Scientist: The target is a reductase C-terminal domain-containing protein from Alphaproteobacteria, possibly just one domain of it. The site is a patch of strands and neighbouring loops, and the binder is a nanobody, numbered sequentially along its chain.

The target sequence is: MQSSYKPYPWFWSDQFDVKLQIAGLNNGYDQTLVRKGAREGGQSVWYFKKGTLIAVDAMNDATSYLIASRLIRNKVSPSAEIVVDSNYNLKSLLN

The starting nanobody is: QVQLQESGGGLVQAGGSLRLSCAASGRTFSVRIMGWFRKAPGKEREFVAAIILPFDITYYADSVKGRFAFSRDNAKNTVYLQMNSLKPEDTAVYYCVAAFGVKYSPRYPDAYDYWGQGTQVTVSS

How does it sit on the target?

Colleague: Every structure and binding verdict here comes from computation, not measurement. In CDR1, binder Arg32 forms a salt bridge with target Asp57 and lies against Leu20 and Ile22. In CDR2, binder Phe55 rests on target Leu20, Gln43, Ser44, Val45, Asp57 and Met59. Binder Ile52, Tyr59, Val102 and Pro106 gather around target Trp12.

Scientist: In the first round, does P106R make the binder less sticky in the model?

Colleague: No, it is predicted to be about equally sticky, so the start remains the running best. The CDR3 proline touches target Trp12, whereas arginine finds no lasting partner. The pose shifts and binder Tyr59 also leaves Trp12, suggesting that these contacts are dispensable.

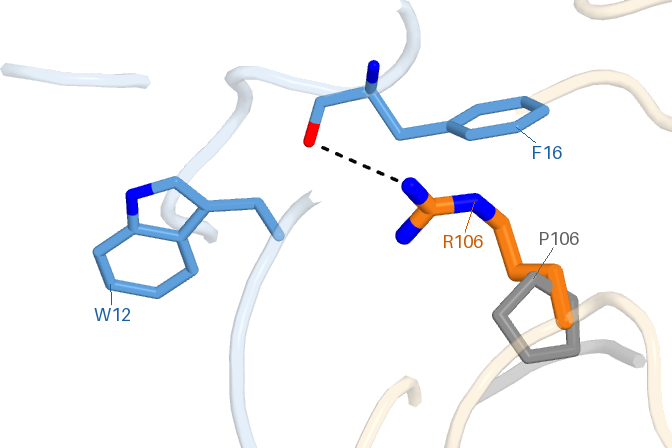
P106R is shown near target Trp12 and Phe16, with the old side chain gray, the new one orange and target residues blue. Here and below, any dashes link polar atoms that lie close in one sampled model; the description keeps to bonds found in a majority of the models.

Scientist: Is R32G/F55Y predicted to be the better binder?

Colleague: No, far worse. Glycine removes the charge that pairs with target Asp57, and tyrosine adds a hydroxyl to the ring beside target Val45 and Met59. Either could be responsible, and the model finds no reliable placement for the variant.

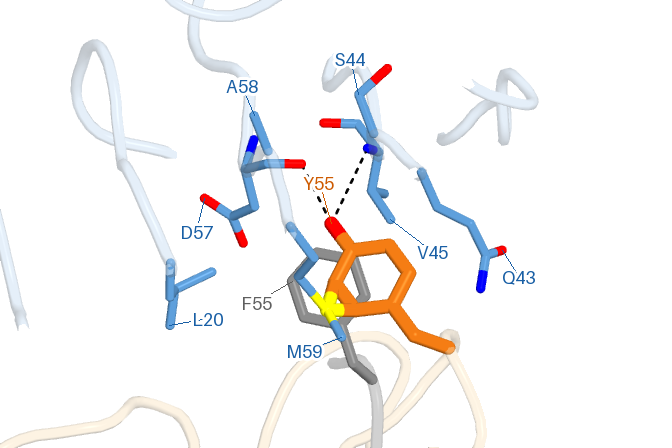
F55Y is shown with target residues including Leu20, Val45, Asp57 and Met59.

Scientist: Does F29L/Y59L/K103R raise, lower or preserve predicted binding?

Colleague: It lowers it greatly, leaving the pose uncertain. Binder Phe29 normally meets target Asn27 and Tyr29, binder Tyr59 meets target Trp12, and binder Lys103 has no regular partner. Losing aromatic surface may hurt, but the substitutions cannot be separated.

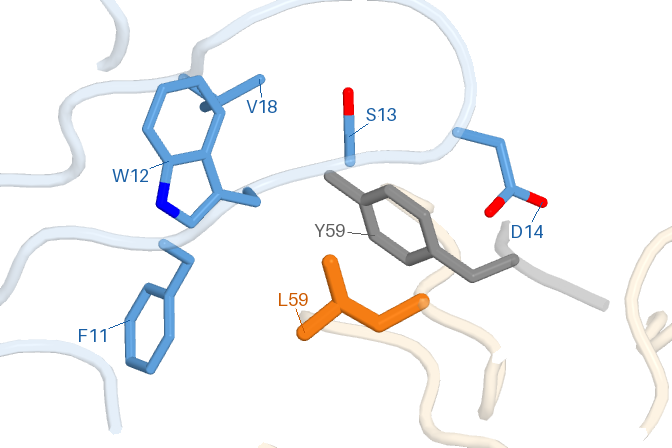
Y59L is shown near target Phe11, Trp12, Ser13, Asp14 and Val18.

Scientist: Does F55L/Y114H make it a weaker binder?

Colleague: Yes, it is predicted to be much weaker, with no dependable pose. Tyr114 in CDR3 makes no stable contact, so suspicion falls on binder position 55, where leucine may not cover the broad patch that a flat ring does.

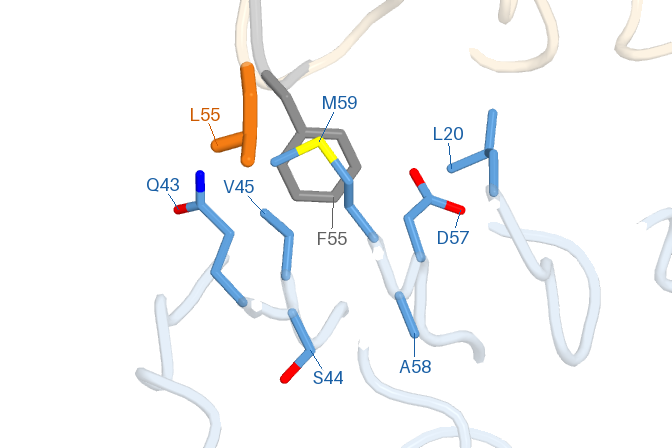
F55L is overlaid on the earlier pose, near target Leu20, Val45, Asp57 and Met59.

Scientist: With F55Y/V102Y, does it become less sticky?

Colleague: Yes, far less in the prediction, and its placement is unresolved. Besides the hydroxyl at binder position 55, a bulky ring replaces the valine next to target Trp12. Crowding at either position is plausible.

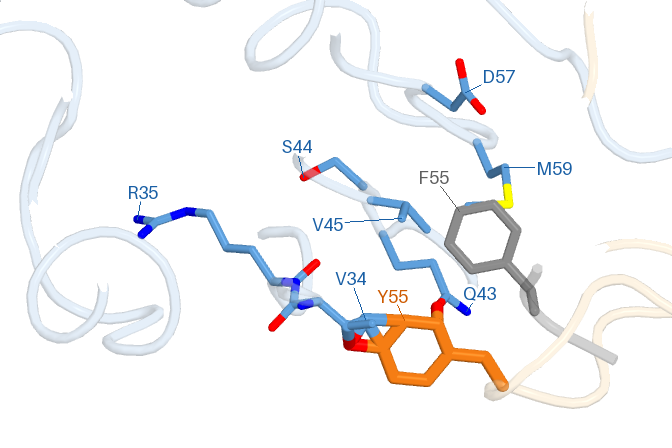
F55Y is shown with target residues including Gln43, Val45, Asp57 and Met59.

Scientist: Is I57Y/Y114K predicted to bind better?

Colleague: No, far worse, without a trustworthy pose. Ile57 in CDR2 leans on target Met59, and a rigid ring may fit poorly there. Binder Tyr114 has no regular partner, but an indirect effect of changing it remains possible.

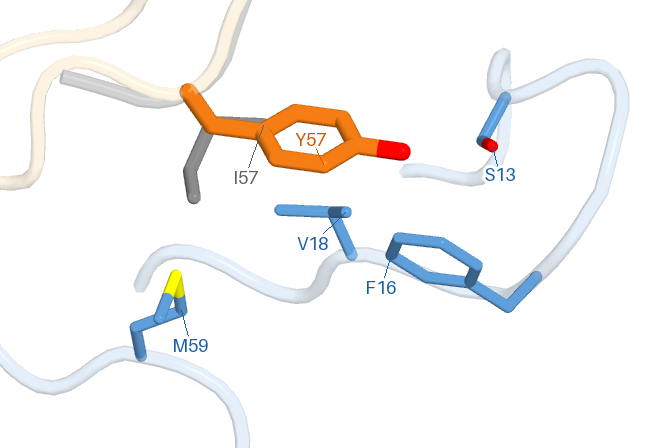
I57Y is overlaid on the earlier pose, near target Ser13, Phe16, Val18 and Met59.

Scientist: What does R32Q alone do to predicted binding?

Colleague: It lowers it sharply, and the model cannot settle on a pose. Glutamine can hydrogen-bond, but it is shorter than arginine and neutral, so it cannot form the salt bridge with target Asp57. This isolates binder position 32 and suggests that its charge matters.

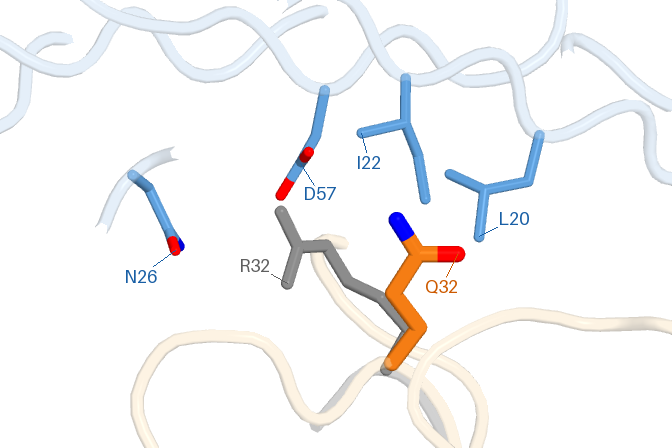
R32Q is overlaid on the earlier pose, near target Leu20, Ile22, Asn26 and Asp57.

Scientist: Does F55L/Y59M weaken the binder?

Colleague: Yes, severely in the prediction, and no clear pose emerges. CDR2 gives up both the ring by target Val45 and the ring by target Trp12. Aliphatic replacements may cover those surfaces poorly, though neither is tested alone.

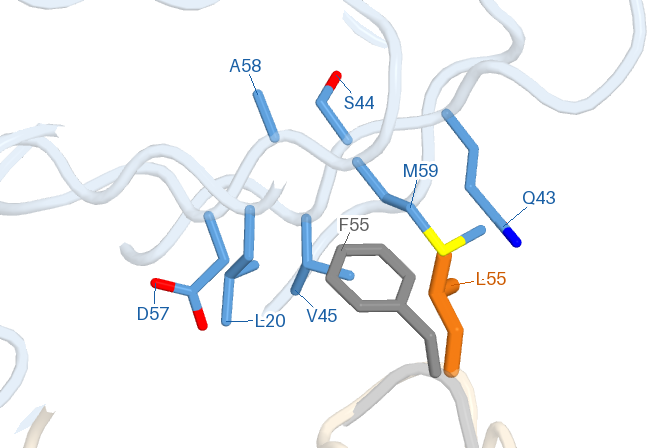
F55L is overlaid on the earlier pose, near target Leu20, Gln43, Val45 and Met59.

Scientist: Does V31I/Y104G leave it less sticky?

Colleague: No, it is predicted to be stickier, and becomes the running best. Neither position holds a steady contact before or after, so direct contacts don't explain it. The pose shifts: binder Tyr59 and Pro106 leave target Trp12 and, along with binder Arg107, meet target Phe16. Glycine may let CDR3 rearrange, but Ile31 could contribute too.

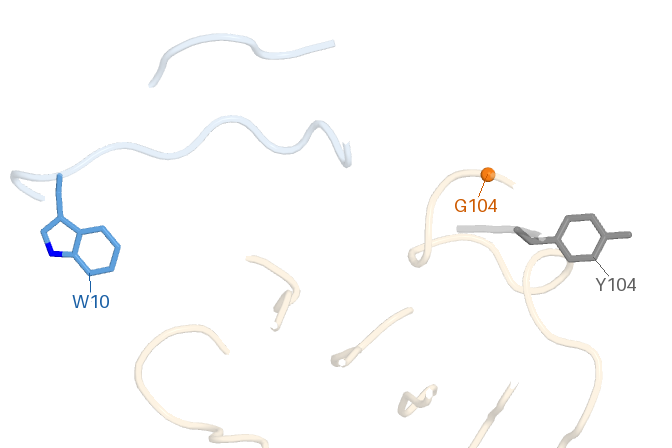
Y104G is shown near target Trp10.

Scientist: Building on that, is R32K/I57K/P106L predicted to be the better binder?

Colleague: Yes, predicted better, and it is carried forward. Binder Lys32 keeps the salt bridge to target Asp57 and the contacts with Leu20 and Ile22. Binder Lys57 still touches target Met59, probably through its hydrocarbon stem. Where proline lay against target Phe16, binder Leu106 forms a backbone hydrogen bond with it and touches target Val18. Proline lacks the amide hydrogen to donate such a bond.

As the pose shifts, binder Val102 trades its packing against target Leu20 for a backbone hydrogen bond, binder Ile33 reaches Leu20, and binder Ile52 reaches target Met59. CDR3 appears to be pairing with a target strand, though no single substitution can take the credit.

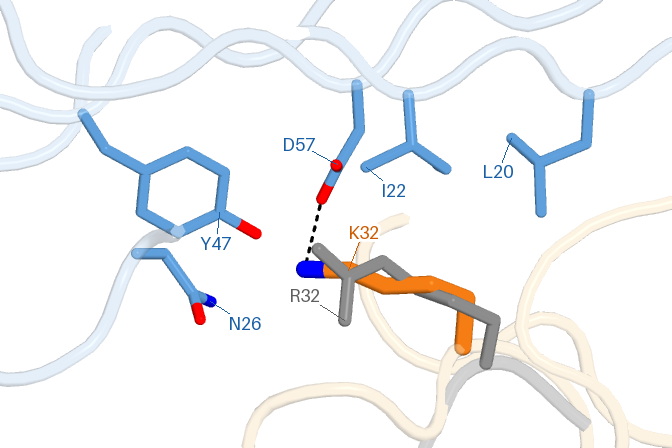
R32K is shown with target Leu20, Ile22, Asn26, Tyr47 and Asp57.

Scientist: Does F100S raise, lower or preserve binding?

Colleague: It roughly preserves predicted binding, and the running best keeps Phe100. Both side chains only graze target Ile22, so this CDR3 ring seems to add little. Binder Ile52 gains contact with target Leu20, without evident benefit.

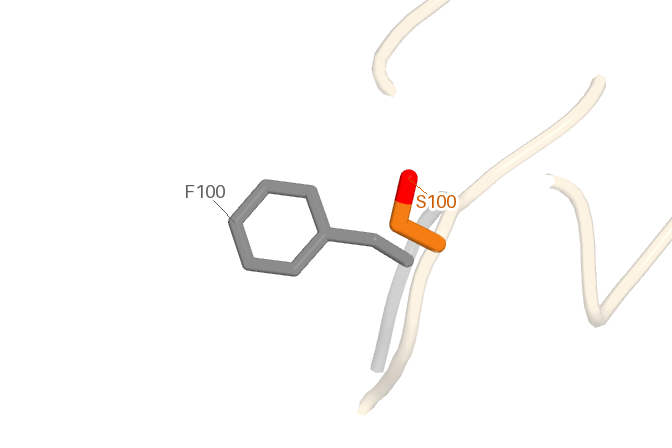
F100S is shown, with no target residue close enough to draw.

Scientist: Does I52F/F55L make it weaker?

Colleague: Yes, far weaker as modelled, with no credible pose. Binder Ile52 sits against target Val18 and Met59, where phenylalanine may be too large. The variant also loses the ring at 55, and adding one nearby does not compensate.

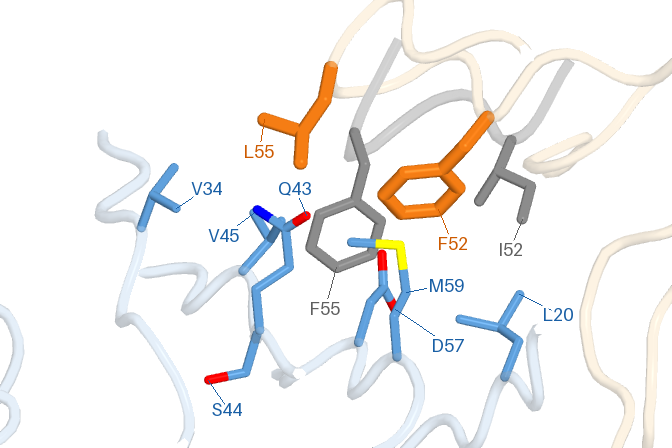
I52F and F55L are shown with target residues including Leu20, Val45, Asp57 and Met59.

Scientist: Is K32W/F55L less sticky?

Colleague: Yes, predicted to be much less sticky, and its position is uncertain. Tryptophan is bulky and uncharged, and leucine again replaces the ring, so both of these binder contacts with target Asp57 change together.

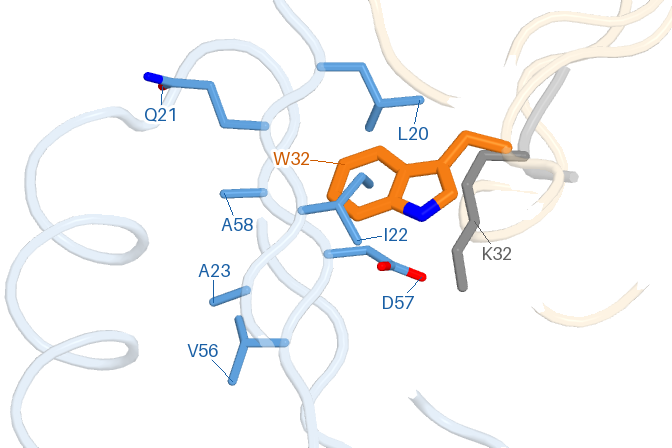
K32W is overlaid on the earlier pose, near target Leu20, Ile22 and Asp57.

Scientist: Is V102A predicted to be the better binder?

Colleague: Yes, and it becomes the running best. Alanine keeps valine's contact with target Val18 and its backbone bond with Leu20. Further along CDR3, Ser105 gains a hydrogen bond and Arg107 a salt bridge, both with target Asp14. The smaller side chain may let the loop settle more snugly.

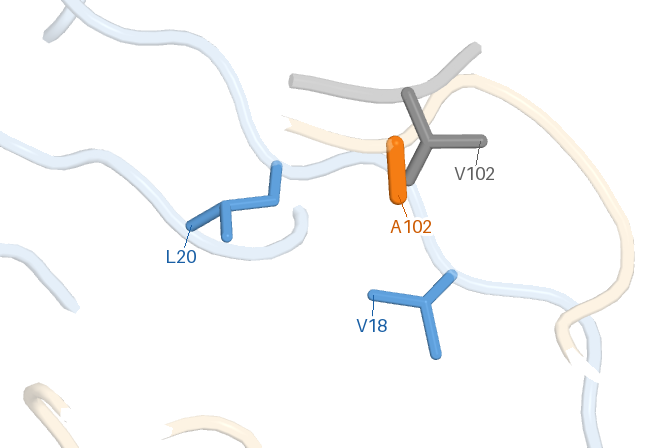
V102A is shown with target Val18 and Leu20.

Scientist: What does G101S/K103D do to binding?

Colleague: It raises predicted binding, and both substitutions stay. Binder Lys103 only brushes target Val18, whereas Asp103 forms a salt bridge with target Lys19. Binder Ser101 skims target Leu20, as glycine does, and also Ile22, while binder Leu106 loses its packing against target Phe16. The new charge pair is the likelier cause, though it is not isolated.

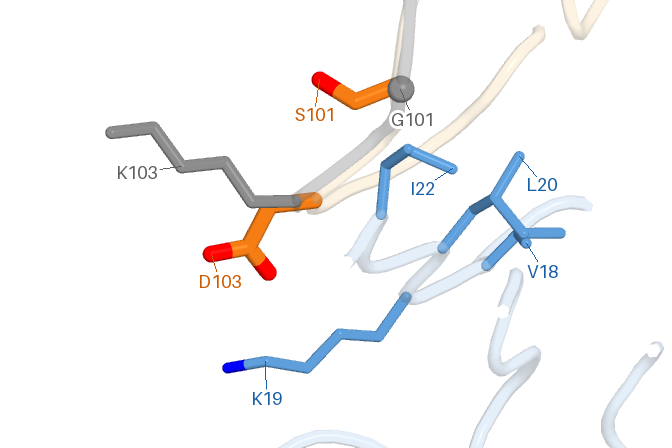
G101S and K103D are shown with target Val18, Lys19, Leu20 and Ile22.

Scientist: Does I52V/Y59W/Y108R make it a weaker binder?

Colleague: Yes, predicted weaker, so it is not kept. Binder Val52 still touches target Met59. Binder Trp59 retains target Phe16 and Val18 and adds a hydrogen bond to the backbone of Gln15. Binder position 108 has no steady partner either way. These contacts don't explain the decline.

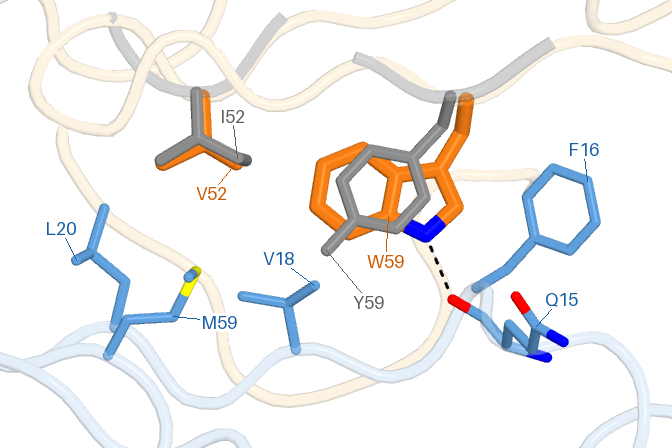
I52V and Y59W are shown with target Gln15, Phe16, Val18, Leu20 and Met59.

Scientist: Which design is best overall?

Colleague: The one carrying V31I/R32K/I57K/G101S/V102A/K103D/Y104G/P106L. It is predicted to bind far better than the start, with a confidently modelled interface.

Its sequence is: QVQLQESGGGLVQAGGSLRLSCAASGRTFSIKIMGWFRKAPGKEREFVAAIILPFDKTYYADSVKGRFAFSRDNAKNTVYLQMNSLKPEDTAVYYCVAAFSADGSLRYPDAYDYWGQGTQVTVSS

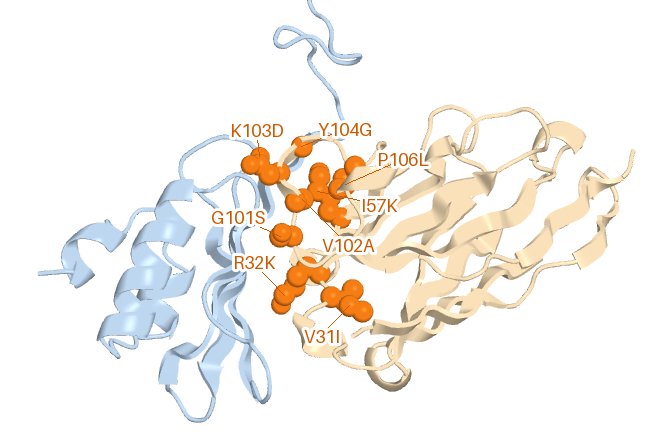
The final complex is shown with the target pale blue, the binder pale orange and the substituted side chains as orange spheres.

Scientist: So what does this target want from a binder?

Colleague: The predictions favor a positive side chain at binder position 32, facing target Asp57, and phenylalanine at 55, over target Val45 and Met59. Every variant replacing Phe55 fares far worse, although each carries another substitution too. Binder Ile52 and Lys57 also cover target Met59, while Tyr59 covers target Phe16 and Val18.

They also favor a CDR3 whose backbone bonds to target Leu20, Val18 and Phe16, through binder Ala102, Gly104 and Leu106 respectively. That seems to suit small residues at 102 and 104 and a non-proline at 106. Complementary charges flank this stretch: binder Asp103 with target Lys19, and binder Arg107 with target Asp14.

The predictions argue against a neutral residue at binder position 32 and, less directly, against replacing Phe55 or putting bulky rings at 52, 57 or 102.